Biochemist: The target is the bacterial HEPN domain-containing protein pEK499-p136: MMYEEVIRDFAQRTQKNLQAIEYLLKERKEGREVPEVFETTQLVNSTLGLLVFPQQQFVNDIPETPINELKKMGWPVPKACSAFPQVKNLNQLIRNLRNAIAHFNIEFIGDGQNQVSFIKVWNCRDNRKTWEAKLSVSDLQSITERFIELLLNK

The starting nanobody, numbered sequentially along its chain, is: QVQLQESGGGLVQPGGSLRLSCAASGFTEDIFAMGWFRQAPGKEREFVAASSRSGVRTNYADSVKGRFTISTDNAKNTVYLQMNSLNSGDTAVYYCAASTRLLTVSSDEDRYDYWGQGTQVTVSS

The two are predicted to dock like this:
Amino acid sequence: MMYEEVIRDFAQRTQKNLQAIEYLLKERKEGREVPEVFETTQLVNSTLGLLVFPQQQFVNDIPETPINELKKMGWPVPKACSAFPQVKNLNQLIRNLRNAIAHFNIEFIGDGQNQVSFIKVWNCRDNRKTWEAKLSVSDLQSITERFIELLLNK
Amino acid sequence: QVQLQESGGGLVQPGGSLRLSCAASGFTEDIFAMGWFRQAPGKEREFVAASSRSGVRTNYADSVKGRFTISTDNAKNTVYLQMNSLNSGDTAVYYCAASTRLLTVSSDEDRYDYWGQGTQVTVSS
Repeated sequence: MMYEEVIRDFAQRTQKNLQAIEYLLKERKEGREVPEVFETTQLVNSTLGLLVFPQQQFVNDIPETPINELKKMGWPVPKACSAFPQVKNLNQLIRNLRNAIAHFNIEFIGDGQNQVSFIKVWNCRDNRKTWEAKLSVSDLQSITERFIELLLNK
Repeated sequence: QVQLQESGGGLVQPGGSLRLSCAASGFTEDIFAMGWFRQAPGKEREFVAASSRSGVRTNYADSVKGRFTISTDNAKNTVYLQMNSLNSGDTAVYYCAASTRLLTVSSDEDRYDYWGQGTQVTVSS
């Protein structure tokens, strides 16, 4: 199986697993006995895996769609920390997210009810932050949906 | 707290087209999907269409598939419903709804936590 086929297969199976979680949540609400599932944890894990799994060459080919068009196209634009410049395009956004995840520069922020509501991610160079952003769980869902579509169309 | 404001309703001839808009304001970080429901006089409110916030996942009622298109503009926190080939059966008050439920683009109105005031669509011969 070629690397592109493996990447598409990974994205497709991730999408199917998230659909299975949604199905189980519906069954539980209808009173059926189903295995306990943790939808936010699964979404976070899926997003982290999808961003890191592709090889660097594949990431290099991600479109340079300008930042001012991303929201219209369904991508979240993370709220920039005032101390750091905003990313310029989609390629830079994905690279920055992937780099943060790969270096474990990630913090989970709760809502006071033992649930994750935001994640904070950052990049460092020479022990100094070079970029930082905050993403809601809804932003993560949007990234996952759009990134899966991007991977499936390659 | 999220507030939803519909616009674009009105009177249209059979076979005509209309575009509804719904803008969300307030704390929108918890919104995962937005959609449209409608209620004709004397009938129960029914699902029309919904979209995930990204626009990738959509769901349509069978009665509107191929005629209606839902779309999103997240820069404006707005969802649109393009309604084509309208007929008298489409006459109703159309309500915008927003869901805080992760991973769902549901036809079940119980999954929607915020509702607009509605906008009237009338298809008259």

Structural biologist: Every structure and outcome here is a computed prediction, with nothing measured in a lab.

Biochemist: What does L103I+D110P do to the nanobody?

Structural biologist: In CDR3, L103 rests against target L18 and I21 and makes a backbone hydrogen bond to Q141, while D110 grazes target K29. The mutant is predicted to be severely damaging and has no reliable pose. Isoleucine's branching or proline's rigidity might distort the loop.

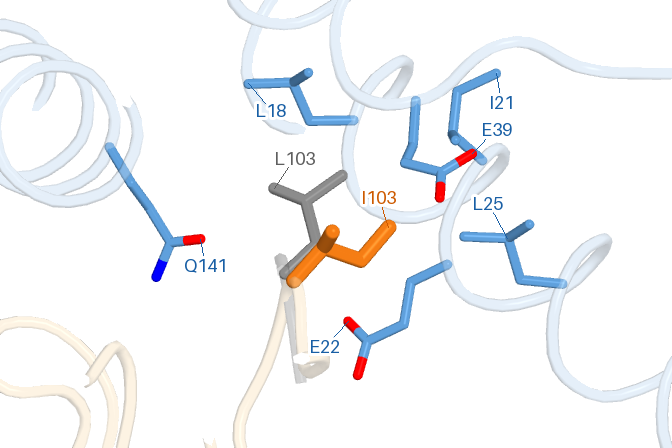
L103I overlaid on the starting pose near target L18, I21 and Q141, with the old side chain gray, the new orange and target residues blue. Dashes in these pictures mark polar contacts in a single prediction; some don't hold up in repeat predictions, and the text doesn't count them.

Biochemist: And E29I+V56T+R57H?

Structural biologist: E29 in CDR1 forms a salt bridge with target K79. In CDR2, V56 lies against target E145 and R146, and R57 contacts E145 and pairs with E22. This is a far poorer predicted binder, with no dependable placement. Losing the charge pairs is a plausible cause.

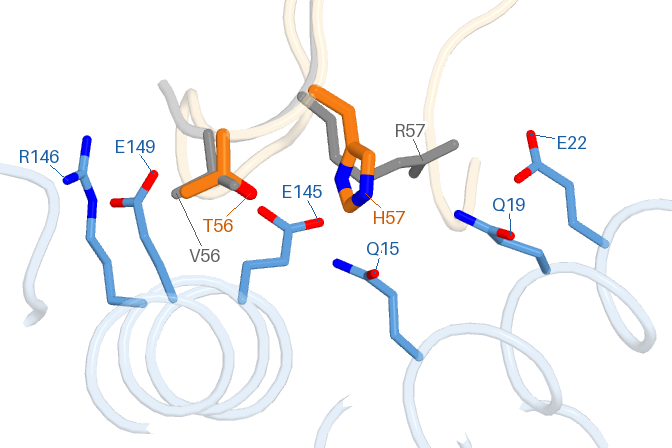
R57H and V56T overlaid on the starting pose near target E22, E145 and R146.

Biochemist: What about E29Q+G55V+V105T?

Structural biologist: E29 pairs with target K79, while G55 in CDR2 and V105 in CDR3 only brush target R146 and E22, respectively. The combination is predicted to diminish binding sharply, leaving the pose uncertain. Glutamine removes the charge, though valine might also strain a turn that suits glycine.

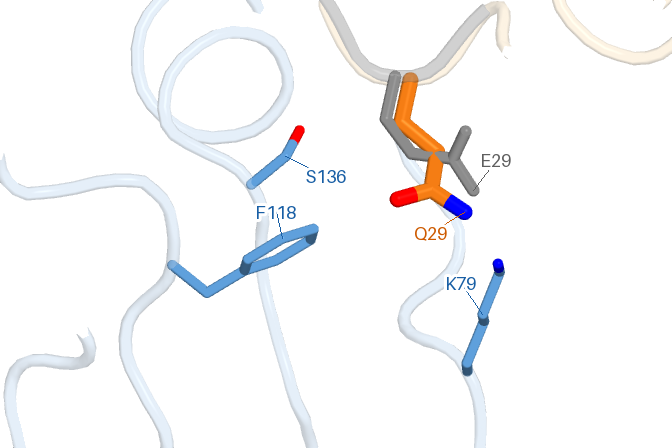
E29Q overlaid on the starting pose near target K79, F118 and S136.

Biochemist: How does L102I fare?

Structural biologist: L102 in CDR3 sits against target E39 and L43. The replacement is predicted to be advantageous, so this mutant becomes the incumbent. Isoleucine keeps those contacts and adds target T40, suggesting that its shape fits this helical surface better.

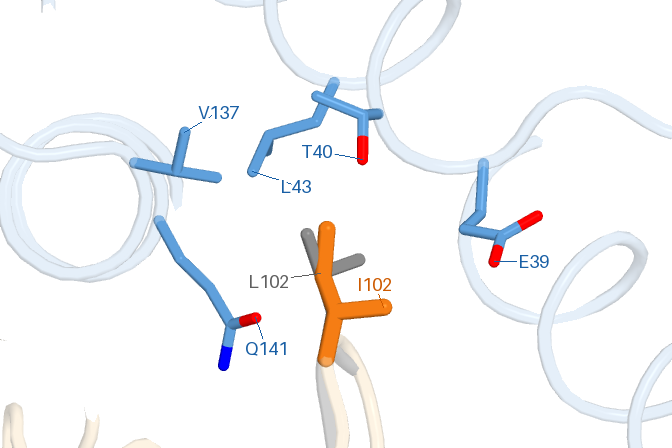
L102I beside target E39, T40 and L43.

Biochemist: What happens with F32R+V56L+I102L?

Structural biologist: F32 in CDR1 covers target V137, S138 and Q141. V56 now touches target E145, R146 and E149, and I102 meets E39, T40 and L43. The mutant is computed to be highly unfavorable, without a credible pose. It undoes the isoleucine gain, and arginine may put a charge awkwardly near V137.

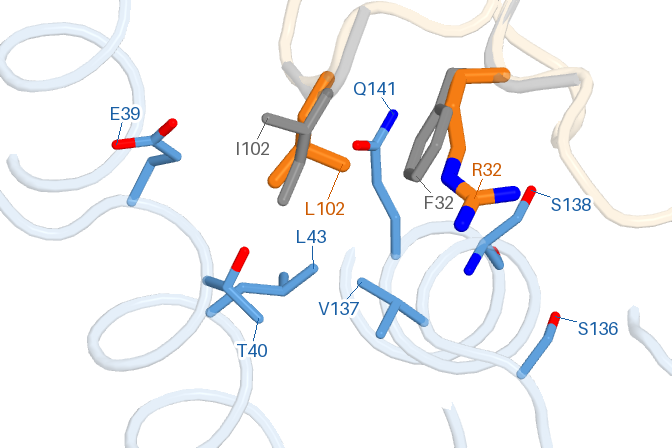
I102L and F32R overlaid on the incumbent's pose near target E39, L43, V137 and Q141.

Biochemist: And L103H+T104H in CDR3?

Structural biologist: L103 leans on target I21 and bonds through its backbone to Q141, while T104 skims target E22. The pair is predicted to be strongly deleterious, and no trustworthy complex emerges. A polar ring may substitute poorly for leucine on a hydrophobic patch.

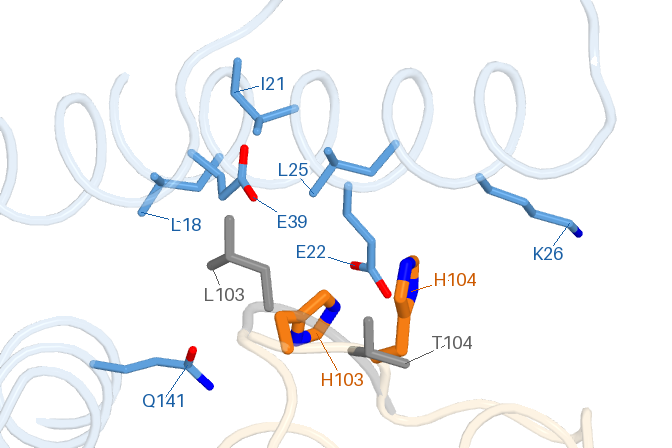
L103H and T104H overlaid on the incumbent's pose near target L18, I21 and E22.

Biochemist: What of E29V+L103T?

Structural biologist: E29 pairs with target K79 and lies against F118, and L103 contacts target I21 and Q141. The result is a much poorer predicted binder whose placement is unresolved. Valine cannot form a salt bridge and threonine offers less nonpolar surface, so either could be responsible.

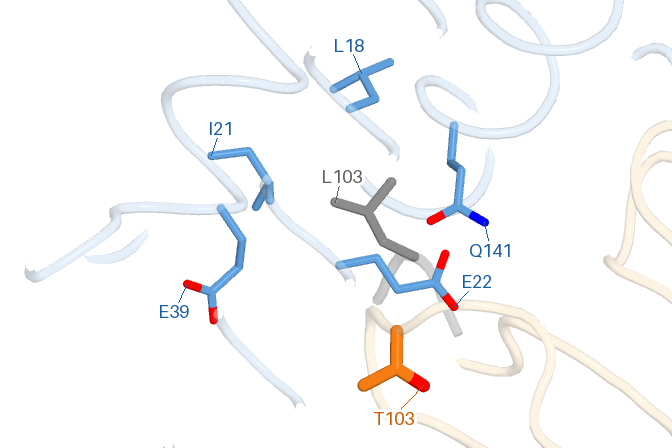
L103T overlaid on the incumbent's pose near target L18, I21 and Q141.

Biochemist: How about E29D+T104A?

Structural biologist: E29 meets target K79 and F118, whereas T104 hardly reaches target E22. Together the replacements are predicted to boost binding, and both carry forward. D29 retains F118, loses the salt bridge in this model and gains a backbone hydrogen bond to target S136. A104 remains peripheral. The shorter acid may seat CDR1 better, but neither replacement is assessed alone.

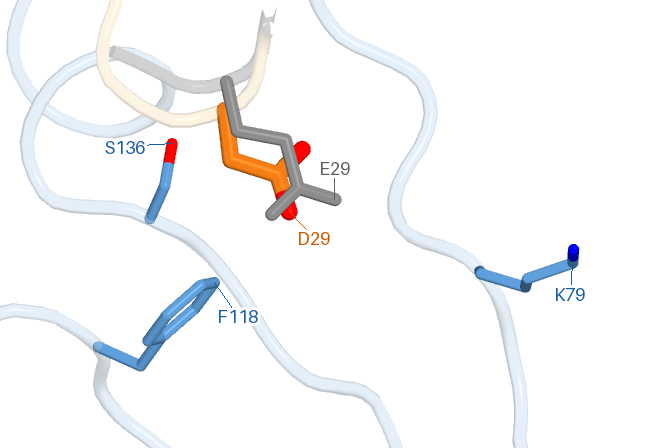
E29D beside target K79, F118 and S136.

Biochemist: What does F32T+V56A do?

Structural biologist: F32 lies across target V137, S138 and Q141, and V56 across target E145, R146 and E149. This mutant is predicted to be very damaging, with no convincing pose. Both side chains shrink, which may remove too much packing.

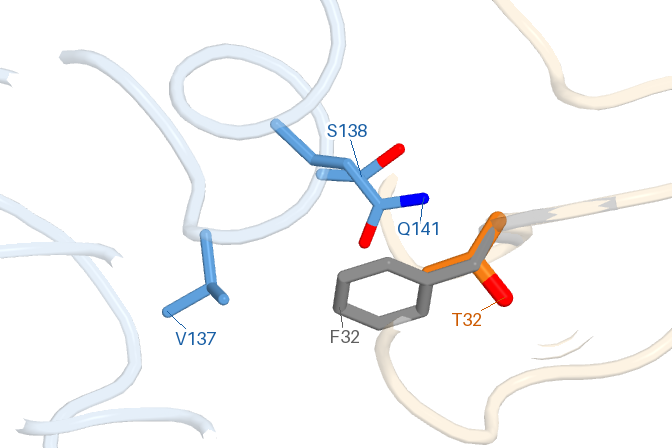
F32T beside target V137, S138 and Q141.

Biochemist: And I31Y+F32T+R111S?

Structural biologist: I31 in CDR1 makes a backbone hydrogen bond to target S138, F32 covers target V137, S138 and Q141, and R111 in CDR3 presses against target K29. The trio is predicted to be beneficial and becomes the incumbent. Y31 keeps the backbone bond, T32 gives up only V137, and S111 hydrogen-bonds to K29. Relieving repulsion between positive charges may help, though the credit cannot be divided. Since T32 is accommodated here, V56A looks the likelier liability in the previous mutant.

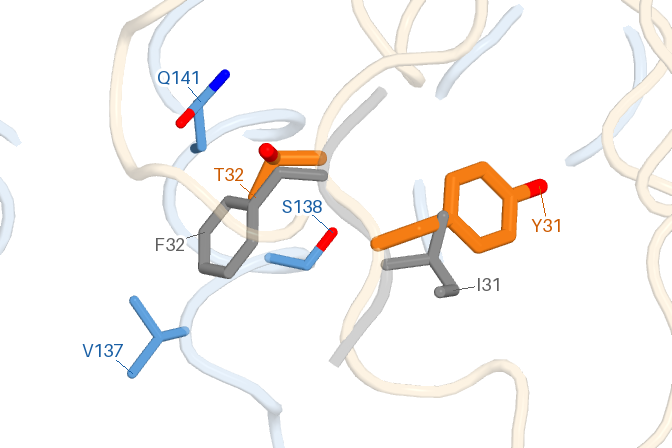
F32T and I31Y beside target V137, S138 and Q141.

Biochemist: What comes of S52T+S54R+L103G?

Structural biologist: Both CDR2 serines hydrogen-bond to target E145, and S54 also touches S142 and bonds through its backbone to R146. L103 contacts target L18, I21 and Q141. The mutant is computed to be markedly unfavorable and cannot be placed with confidence. Arginine may crowd the serine's site, while glycine strips away the leucine's packing.

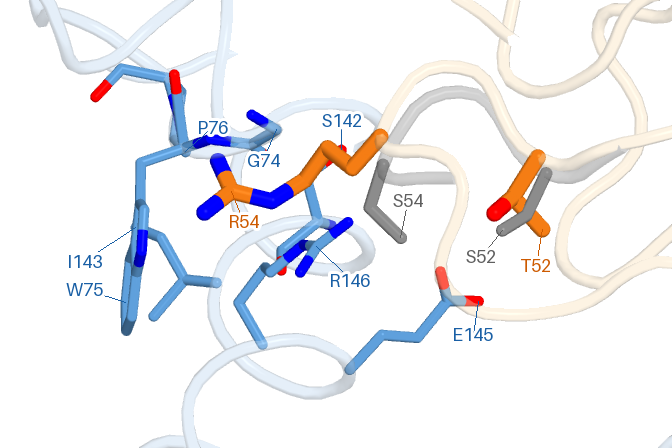
S54R and S52T overlaid on the incumbent's pose near target S142, E145 and R146.

Biochemist: How does D30I+V56L compare?

Structural biologist: D30 in CDR1 just grazes target S138, and V56 rests on target E145, R146 and E149. This is a poorer predicted binder, so the incumbent stays. Both new residues keep the same partners, and the nanobody's S54 adds packing against E145. The contacts do not explain the decline.

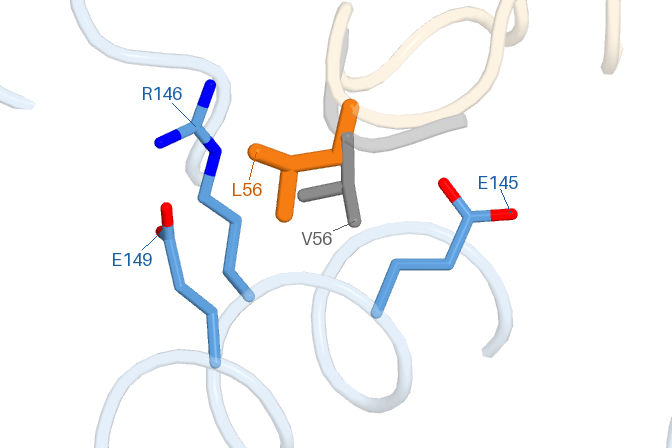
V56L beside target E145, R146 and E149.

Biochemist: And S54Q+V56Y?

Structural biologist: S54 nestles among target S142, E145 and R146, with V56 alongside on E145, R146 and E149. The pair is predicted to diminish binding greatly, and the pose becomes unreliable. Larger side chains may not fit where CDR2 runs so close to the helix.

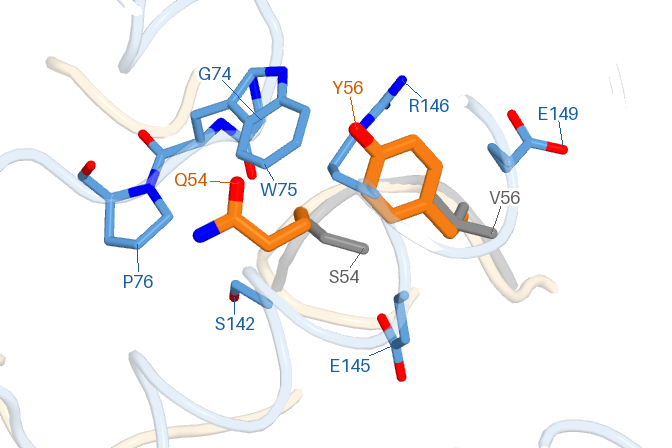
S54Q and V56Y overlaid on the incumbent's pose near target S142, E145, R146 and E149.

Biochemist: What about D29K+V56G+I102L?

Structural biologist: In this incumbent, D29 forms a salt bridge with target K79 as well as its backbone bond to S136. V56 contacts target E145, R146 and E149, and I102 contacts E39 and L43. The mutant is predicted to be highly deleterious, with no settled pose. Lysine facing lysine, lost valine packing and the return to leucine could each contribute.

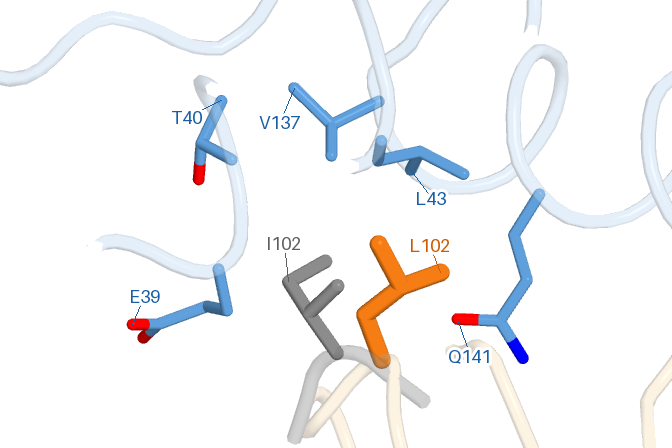
I102L overlaid on the incumbent's pose near target E39, T40 and L43.

Biochemist: What does S54K do?

Structural biologist: S54 touches target S142 and hydrogen-bonds to E145 and, through its backbone, R146. This replacement alone is predicted to be severely damaging, leaving no credible pose. Although lysine could in principle pair with E145, the site probably needs a small side chain, consistent with the arginine and glutamine mutants.

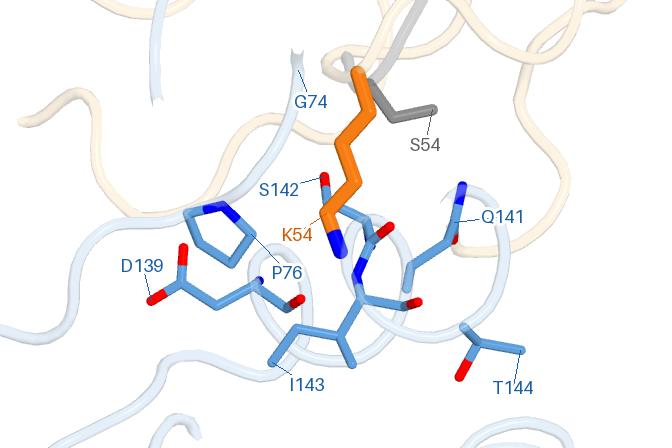
S54K overlaid on the incumbent's pose near target D139, Q141 and S142.

Biochemist: Which design comes out best overall?

Structural biologist: The one carrying E29D+I31Y+F32T+L102I+T104A+R111S. It is a far better predicted binder than the start, although its interface is modelled with only moderate confidence. Its sequence is: QVQLQESGGGLVQPGGSLRLSCAASGFTDDYTAMGWFRQAPGKEREFVAASSRSGVRTNYADSVKGRFTISTDNAKNTVYLQMNSLNSGDTAVYYCAASTRILAVSSDEDSYDYWGQGTQVTVSS

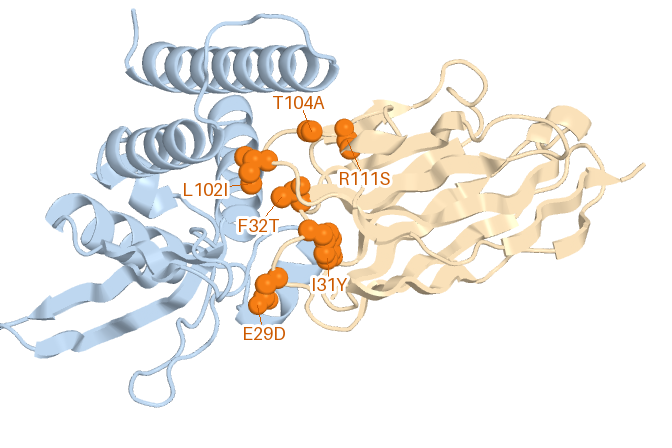
The final complex, with the target pale blue, the nanobody pale orange and side chains that differ from the start as orange spheres.

Biochemist: So what does this target want from a binder?

Structural biologist: The predictions favor a compact CDR2 against the target helix bearing S142, E145, R146 and E149. The nanobody's S52 and S54 supply small hydroxyl side chains for E145, V56 adds modest hydrophobic bulk, and R57 pairs with target E22 and E145.

In CDR3, they favor isoleucine at 102 against target E39 and L43, and leucine at 103 against L18 and I21. A small polar residue at 111 appears to suit target K29. In CDR1, they favor an acid at 29 near target K79, with Y31 and T32 accommodated beside S138.

They argue against long side chains at 54, replacing V56 or L103, and removing or reversing the negative charge at 29. Only L102I and S54K are assessed alone, so the other preferences are inferred from combinations.